Substitutions in an antibody Fv against the immunity repressor

Target, with residues written unprefixed: MHDENADRFALISGELLLRLMKCPDRGGQKHTVRTLAEAAGLGRSTISKMTRDKSVRPLTATQASSMARAVGVPRKAIFTHILSVSADTDEEE

Starting Fv, with heavy (H:) and light (L:) chains each numbered sequentially: VH: DVHLQESGPGLVKPSQSLSLTCYVTGYSLDDFIQWTWIRQFPGNKLEWMGYIMPFNFTYYNPSLKNRISITRDTSKNQFFLKLNSVTAEDTASYYCAAISNDTSPSMLYWGQGTTLTVSS VL: QIVLTQSPAIMSASPGEKVTLTCSASSTGNFALVYWYQQKPGSSPKLWIYSHFTPASGVPARFSGSGSGTSYSLTISSLEAEDGASYFCHQRLNGWITFGGGTKLEIK

Backbone model:
Amino acid sequence: MHDENADRFALISGELLLRLMKCPDRGGQKHTVRTLAEAAGLGRSTISKMTRDKSVRPLTATQASSMARAVGVPRKAIFTHILSVSADTDEEE
Amino acid sequence: DVHLQESGPGLVKPSQSLSLTCYVTGYSLDDFIQWTWIRQFPGNKLEWMGYIMPFNFTYYNPSLKNRISITRDTSKNQFFLKLNSVTAEDTASYYCAAISNDTSPSMLYWGQGTTLTVSS
Amino acid sequence: QIVLTQSPAIMSASPGEKVTLTCSASSTGNFALVYWYQQKPGSSPKLWIYSHFTPASGVPARFSGSGSGTSYSLTISSLEAEDGASYFCHQRLNGWITFGGGTKLEIK
């Protein structure tokens, strides 16, 4: 049985995210970094890094889905699914 | 199952445009998939050229941005590559490809490839 | 943007030898996005190793992946004649899709 809680998601493109924040698809709303962070349950620094294609810790399924919903697209439109890995990473920017 | 097949003229003269078609089965072009063009030069080097997604979102390799156009026709389930002002350096095998983001790993599905030669 | 550098460009080895192919990233990469592809002449690349370490379905047990930070490797523990091919590393990061230059593995 696959462990859904171990799945993580990485943003495909900060440029696409910025475009959708300004011109969301049907069902989404315009967002700033602050309002998208609030809608997705993430820190403003995390959203700002994502829009600039900086490394962030991959998102949980819930976080990725909340962000995608906020801009009116399915999760797979802006996130790629990655295997869960041990959380011991030094990836800070 | 996704199946991708390239079609094109095989030979193009310098300074003209190359045009390629990718025929897609197994997915709709309206699916949120990165509908991608990749080329492989003599000597085996691979270069990502760009992709198209729903909402007419295109994302191009900056080295090609002034010469490349990727478009689609959803009614035929086809997407297209146009590369303007070609030179001999554009001689390569051209692949269409799809990135499915719902699987782990995110799979890059390749077409069969078609060779395009730029020659006088 | 990330540049992937593979060395060597061409490698020759005999059946039974242990072979290690390398892929270096120009900056610290993401932890799960390095992929390896095998390509035989006349064919499209095939997924061989994903998420740094995991052989794809059907890949022989002699193949393994390793690495961290900016340095990644594909190892063949005991080379077989059928392993002659070009091997490419691939990464998706920061909106970019990047391939290494490839290593052509020739069987003596």
């Amino acid at each position: 049985m696959h462990d859904e809680n171990a799945d993580r998601f990485a943003l495909i493109s900060g440029e696409l995210l910025l475009r959708l924040m300004k011109c969301p698809d049907r069902g989404g709303q315009k967002h700033t970094v602050r309002t998208l962070a609030e809608a997705a349950g993430l820190g403003r620094s995390t959203i700002s890094k994502m829009t600039r294609d900086k490394s962030v810790r991959p998102l949980t399924a819930t976080q990725a889905s909340s962000m995608a919903r906020a801009v009116g697209v399915p999760r797979k439109a802006i996130f790629t699914h990655i295997l869960s890995v041990s959380a011991d990473t030094d990836e800070e920017e | 199952d996704v199946h991708l097949q390239e079609s094109g003229p095989g030979l193009v003269k310098p300074s003209q445009s190359l045009s390629l078609t990718c025929y897609v089965t197994g997915y709709s072009l309206d699916d949120f998939i990165q509908w991608t063009w990749i080329r492989q030069f003599p000597g085996n080097k691979l270069e990502w050229m760009g992709y198209i997604m729903p909402f007419n979102f295109t994302y191009y390799n900056p080295s090609l941005k002034n010469r490349i156009s990727i478009t689609r026709d959803t009614s035929k389930n086809q997407f297209f590559l146009k590369l303007n002002s070609v030179t001999a350096e554009d001689t390569a095998s051209y692949y269409c490809a799809a990135i499915s983001n719902d699987t782990s790993p995110s799979m890059l599905y390749w077409g069969q490839g078609t060779t395009l030669t730029v020659s006088s | 943007q990330i540049v992937l550098t593979q060395s060597p460009a061409i490698m020759s080895a005999s059946p039974g030898e242990k072979v290690t192919l390398t892929c270096s990233a120009s900056s610290t990469g993401n932890f799960a996005l390095v992929y390896w592809y095998q390509q035989k002449p006349g064919s499209s690349p095939k997924l061989w190793i994903y998420s740094h370490f995991t052989p794809a379905s059907g890949v022989p047990a002699r193949f393994s992946g390793s690495g961290s930070g900016t340095s990644y490797s594909l190892t063949i523990s005991s080379l077989e004649a059928e392993d002659g091919a070009s091997y490419f590393c691939h990464q998706r990061l920061n909106g970019w899709i990047t391939f290494g230059g490839g290593t052509k593995l020739e069987i003596k």

Every structure and outcome here comes from a model's prediction, not from an experiment.

H:D102, in CDR-H3, forms a salt bridge with the target's K76. Is H:D102G better than, worse than or tied with the starting baseline?

Prediction: Worse. The variant has no reliable pose, probably because glycine leaves the lysine without its acidic partner.

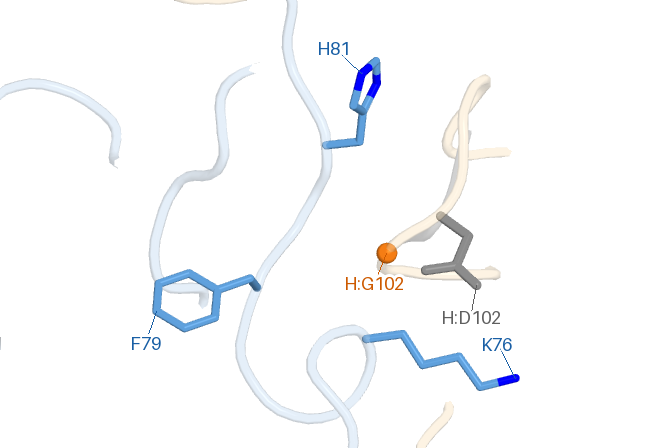
H:D102G near target K76, F79 and H81, with the old side chain gray, the new one orange and the target blue. Each close-up shows one of several predicted models, with close polar atoms joined by dashes; the text goes by what most predictions agree on, which may be fewer bonds.

H:F32 in CDR-H1 rests against P74, K76 and A77. In CDR-H3, H:N101 touches I12, K76 and T80 and hydrogen-bonds to the K76 backbone, while H:S106 bonds to T80 and the H81 backbone. Before ordering H:F32G with H:N101K and H:S106K, should we expect better or worse binding?

Prediction: Worse, with no settled placement. Losing the ring or adding positive charge near K76 could be responsible.

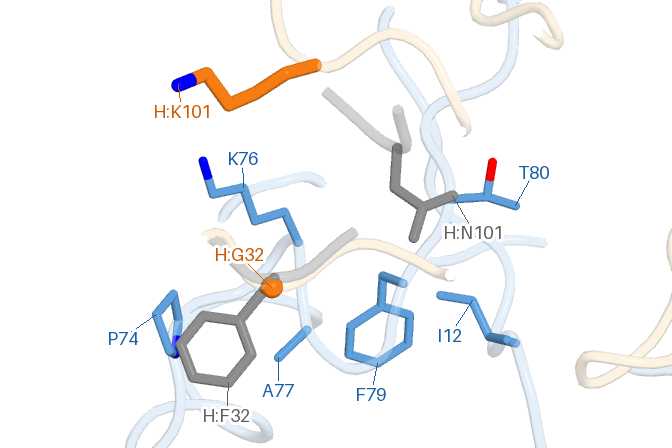
H:N101K and H:F32G overlaid on the earlier pose, near target I12, P74, K76 and T80.

Is H:N101W alone, replacing that asparagine between I12, K76 and T80, a good or bad idea for binding?

Prediction: A bad idea; modelled binding drops and the pose is uncertain. Tryptophan may be too bulky to fit where the small amide reaches the K76 backbone.

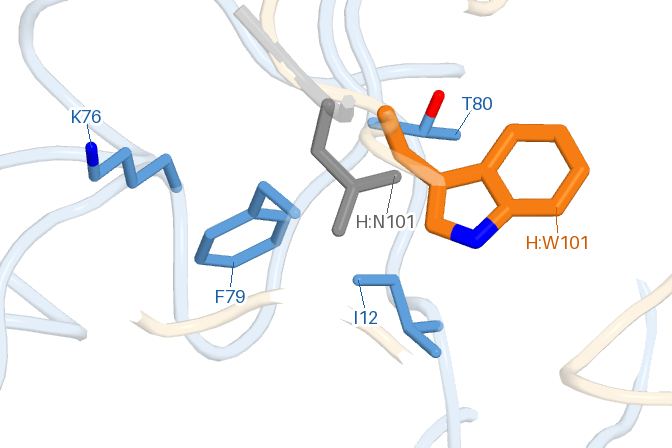
H:N101W beside target I12, K76, F79 and T80.

Is H:F32G alone, removing the ring from P74, K76 and A77, an improvement or a regression?

Prediction: A regression, without a dependable pose. This largely nonpolar patch seems to need a hydrophobic cover.

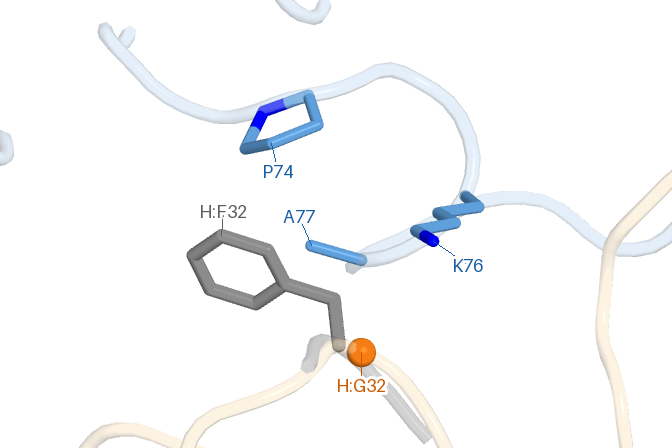
H:F32G beside target P74, K76 and A77.

H:D102 pairs with K76, H:S104 lies against H81 and L83, and L:T28 in CDR-L1 has no lasting contact. Would one anticipate weaker binding from H:D102I, H:S104N and L:T28A together?

Prediction: Yes, and the model cannot place the variant with confidence. Losing the aspartate again is a plausible cause, though the other substitutions may contribute.

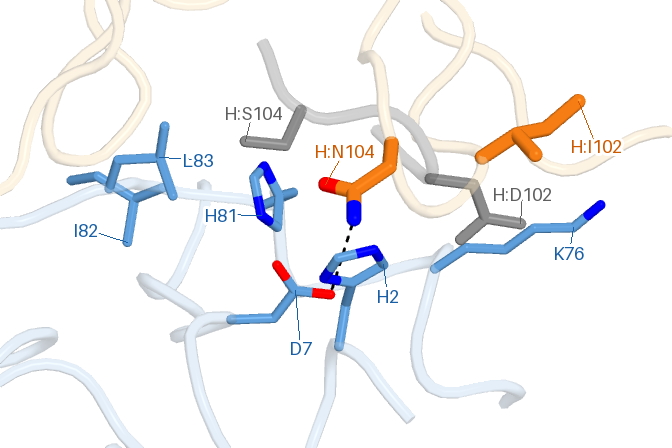
H:S104N and H:D102I near target K76, H81, I82 and L83.

H:M53 in CDR-H2 touches A77, while H:S104 and H:S106 meet the T80 to L83 stretch. Does combining H:M53L, H:S104P and H:S106K weaken binding?

Prediction: Yes, and no clear pose emerges. A long lysine may fit poorly where serine bonds to T80, but its effect is not isolated.

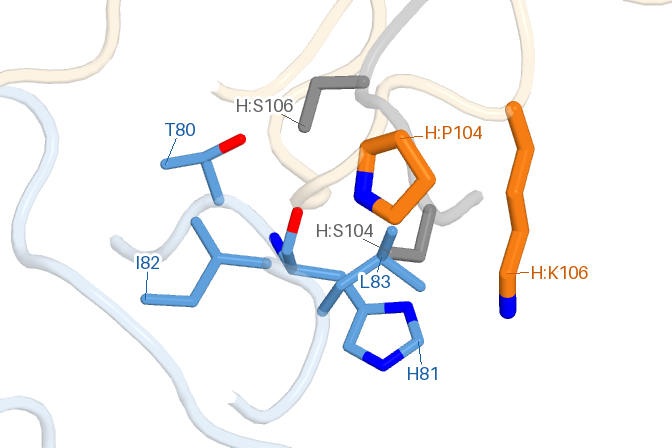
H:S104P and H:S106K overlaid on the earlier pose, beside target T80 to L83.

H:F32 covers the P74 patch and L:F31 lies on P58 and I82. H:N56 only grazes R19, and L:N94 brushes I12 and D53 to S55. Is H:F32K with H:N56Y, L:F31G and L:N94D better, worse or a tie?

Prediction: Worse, with the placement unresolved. Stripping aromatic packing from both chains is a likely cost.

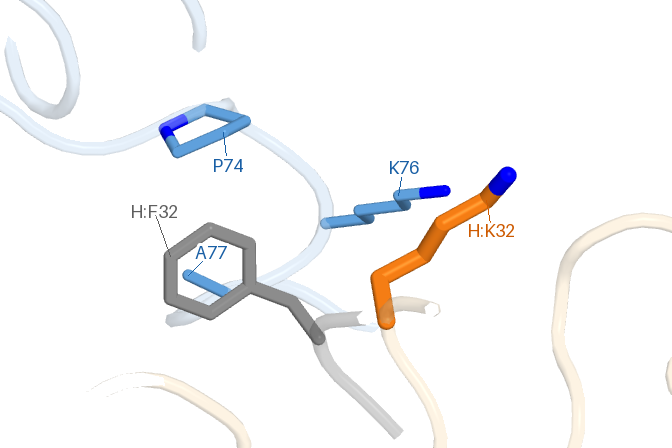
H:F32K overlaid on the earlier pose, beside target P74, K76 and A77.

L:F31Y adds a hydroxyl to the CDR-L1 ring on P58 and I82. If we order it, should we expect better or worse binding?

Prediction: Much better, and it becomes the baseline. Tyrosine lies along V56, R57 and P58, while H:F57 gains E15 and H:F32 leaves K76. A ring with a polar edge may suit this loop, though the contacts do not fully explain so large a gain.

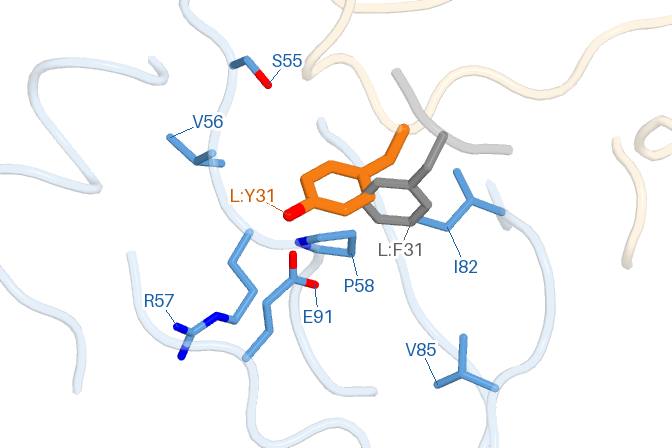
L:F31Y near target S55 to P58 and I82.

L:G95, in CDR-L3, makes a backbone-to-backbone hydrogen bond with I12. Is L:G95T a good or bad idea?

Prediction: A bad idea; computed binding falls. The bond survives, and the heavy chain regains contacts with K76 and H81, so the contacts leave the drop unexplained.

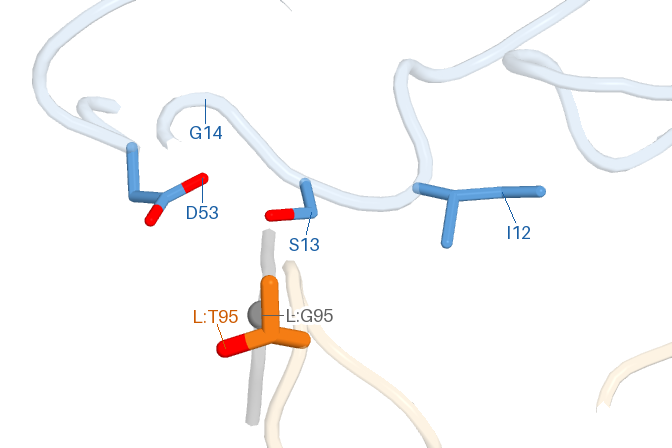
L:G95T beside target I12, S13, G14 and D53.

H:I33 has no stable contact, H:T103 skims H81, and H:S104 packs against it. Is H:I33Q with H:T103G and H:S104P an improvement or a regression?

Prediction: A large regression. Glutamine finds no partner and proline only grazes H81, although H:F32 and H:N101 gain contact with K76. Adjacent glycine and proline may reshape CDR-H3 unfavorably in this baseline.

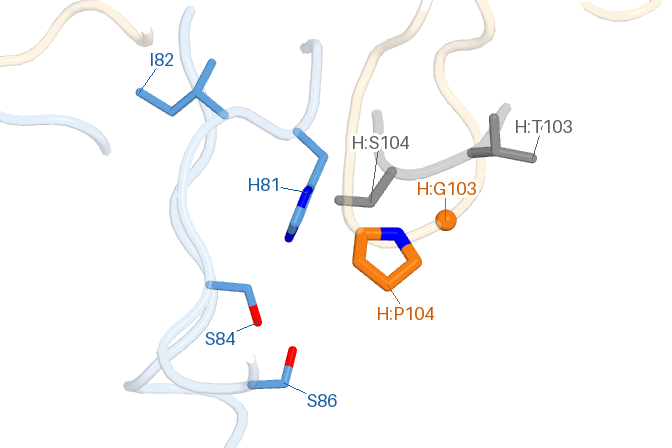
H:S104P and H:T103G near target H81, I82, S84 and S86.

L:L33 rests on I82 and L83, and L:N94 on D53. H:S106 now just brushes T80, as L:S51 does L83. Would one anticipate weaker binding from H:S106T, L:L33Y, L:S51Y and L:N94Y?

Prediction: Yes. Yet threonine bonds to T80, L:Y33 and L:Y51 pack and bond along H81 to V85, and L:Y94 reaches L11 and the K54 to V56 loop. These added contacts do not account for the decline.

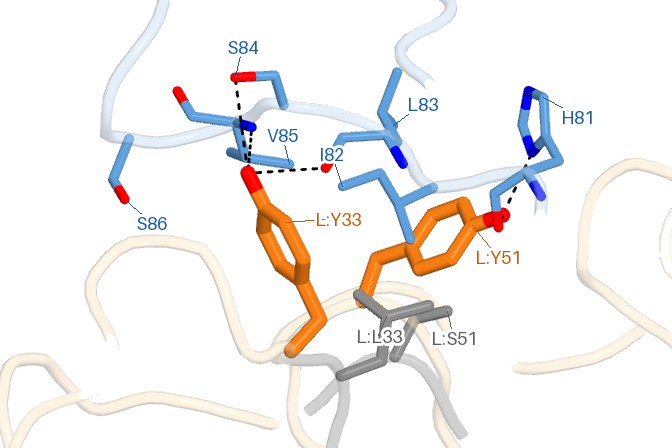
L:L33Y and L:S51Y along target H81 to S86.

H:F57 in CDR-H2 covers E15, L16 and R19, H:D102 pairs with K76, and L:L33 and L:S51 sit by L83. Does combining H:F57G, H:D102G, L:L33E and L:S51V weaken binding?

Prediction: Yes, greatly, leaving no trustworthy pose. Losing both the ring and the salt bridge, while putting an acid beside nonpolar residues, probably adds up.

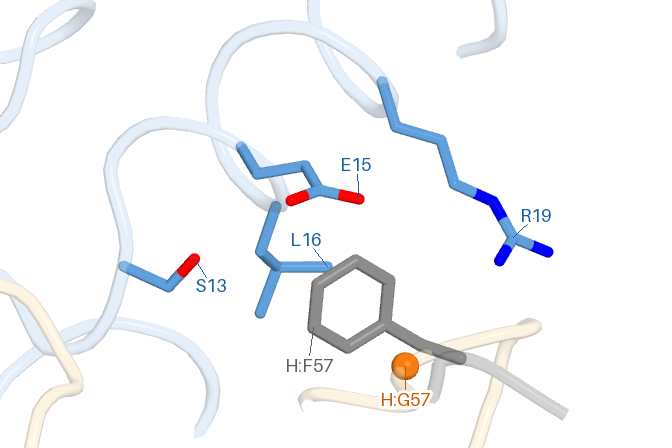
H:F57G overlaid on the earlier pose, near target S13, E15, L16 and R19.

H:Y59 leans on E15 and H:S104 on H81, while the backbones of L:G29 and L:G95 bond to S55 and I12 respectively. Is H:Y59L with H:S104P, L:G29I and L:G95T better, worse or a tie?

Prediction: Better, and all four enter the baseline. The pose shifts: L:T95 keeps the I12 bond and adds bonds to S13, D53 and the G14 backbone, and the H:T58 backbone bonds to R19. The leucine barely reaches E15, and the proline and isoleucine lack steady contacts. Since L:G95T loses on its own, its hydroxyl may pay off only in this new orientation.

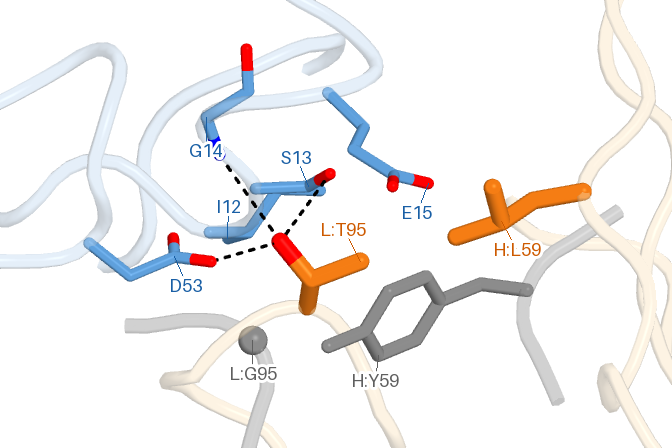
L:G95T and H:Y59L near target I12 to E15 and D53.

L:L33 now only skims T80 and I82. If we order L:L33A, should we expect better or worse binding?

Prediction: About the same, so the baseline stands. Alanine falls out of contact, suggesting that leucine contributes little in this pose.

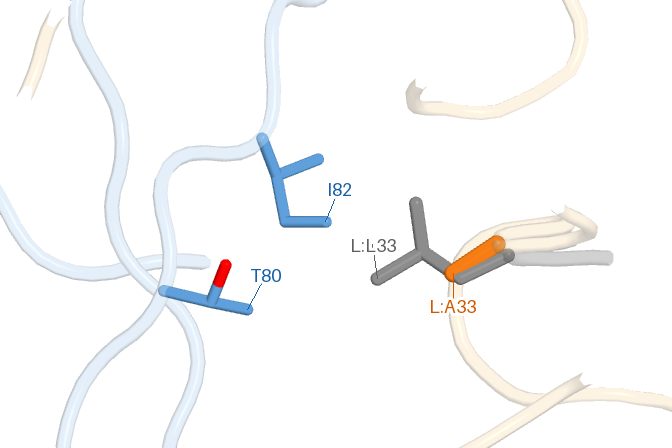
L:L33A near target T80 and I82.

L:Y31 now packs against A10, P58 and I82 and bonds to the V56 backbone. Is L:Y31H a good or bad idea?

Prediction: Neither; modelled binding holds steady and tyrosine stays. Histidine keeps only P58 and I82, so a polar ring seems to matter more than that particular bond.

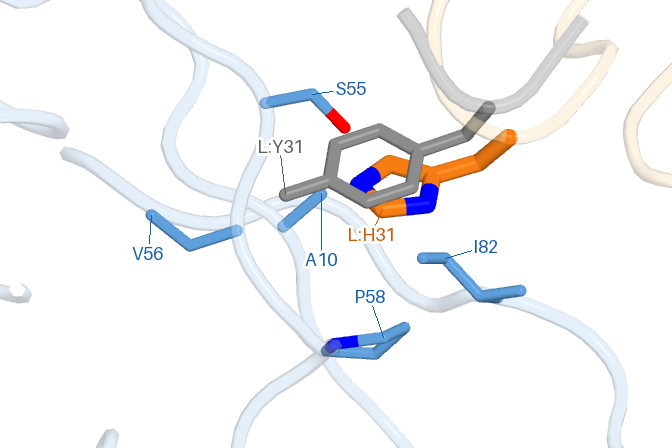
L:Y31H among target A10, S55, V56, P58 and I82.

H:Q34 grazes I12, H:F55 lies on D25, and L:N30 on S55. Is H:Q34L with H:F55H and L:N30L an improvement or a regression?

Prediction: Neither, and none is kept. The leucines meet I12 and S55, and histidine adds a bond to D25, but H:F57 slips from L16 toward D25. Gains and losses may cancel.

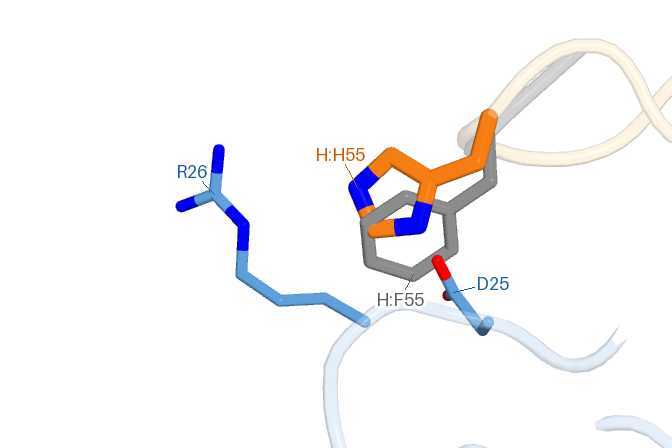
H:F55H beside target D25 and R26.

H:F57 sits on L16 and R19. Would one anticipate weaker binding from H:F57D?

Prediction: Yes, far weaker. Aspartate forms a salt bridge with R26, but the ring's packing disappears, and H:M53 and H:F55 lose L16 and D25. An exposed charge pair apparently cannot replace hydrophobic cover on this helix.

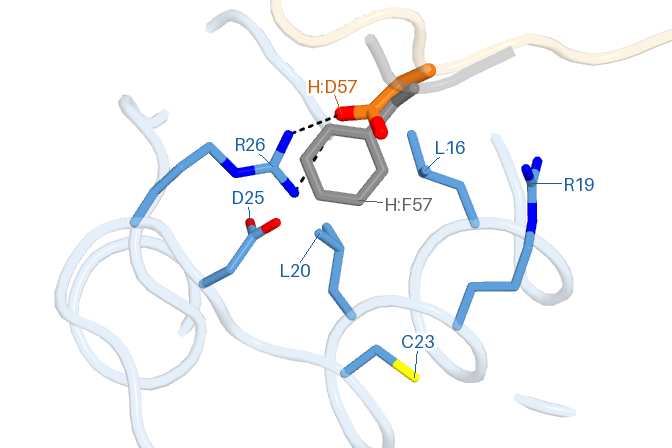
H:F57D near target L16, R19, D25 and R26.

H:I33 still has no lasting contact, H:T103 rests on H81, and L:L93 brushes A10 to I12 and T80. Does combining H:I33Q, H:T103G and L:L93I weaken binding?

Prediction: No, it strengthens it, and all three are kept. Glutamine grazes K76, glycine eases off H81, and isoleucine also brushes D53. H:D31 gains a salt bridge with K76 as H:F32 leaves it, which may explain the gain. Both heavy-chain substitutions appear with H:P104 in an earlier losing variant, so context evidently matters.

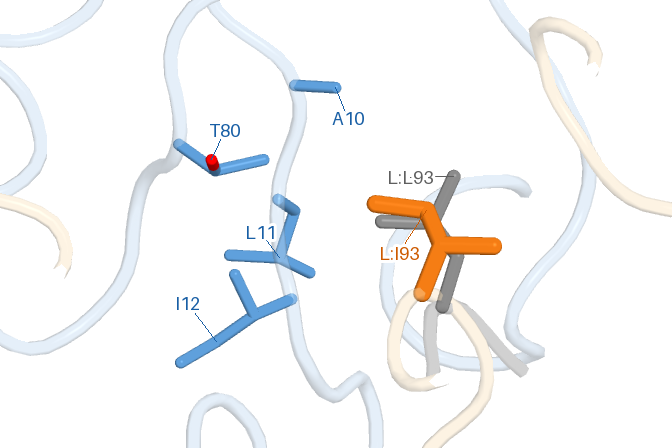
L:L93I near target A10, L11, I12 and T80.

This variant is the best overall, with a confidently modelled interface and predicted binding far better than the start's. It carries H:I33Q, H:Y59L, H:T103G, H:S104P, L:G29I, L:F31Y, L:L93I and L:G95T.

Final Fv: VH: DVHLQESGPGLVKPSQSLSLTCYVTGYSLDDFQQWTWIRQFPGNKLEWMGYIMPFNFTLYNPSLKNRISITRDTSKNQFFLKLNSVTAEDTASYYCAAISNDGPPSMLYWGQGTTLTVSS VL: QIVLTQSPAIMSASPGEKVTLTCSASSTINYALVYWYQQKPGSSPKLWIYSHFTPASGVPARFSGSGSGTSYSLTISSLEAEDGASYFCHQRINTWITFGGGTKLEIK

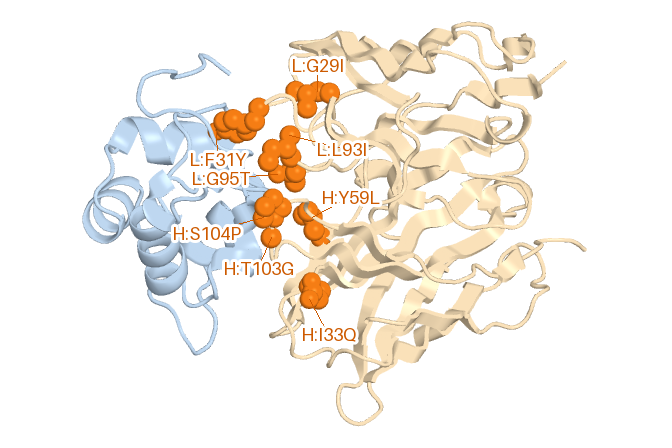
The final complex, with the target pale blue, the binder pale orange and side chains that differ from the start as orange spheres.

For this target, the predictions favor acidic partners for K76, at H:D102 and probably H:D31, with a compact polar residue at H:N101. They favor aromatic cover from H:F32 over V73, P74 and A77, and from H:F57 on the helix bearing L16, R19 and L20. P58 and I82 suit a polar ring at L:31, either tyrosine or histidine. Threonine at L:95 can bond to S13, G14 and D53, but appears useful only alongside its companion substitutions.

The predictions disfavor removing those rings or the H:102 acid, enlarging H:N101, and trading the packing of H:F57 for a salt bridge. Adding several tyrosines around the interface brings more contacts but weaker predicted binding.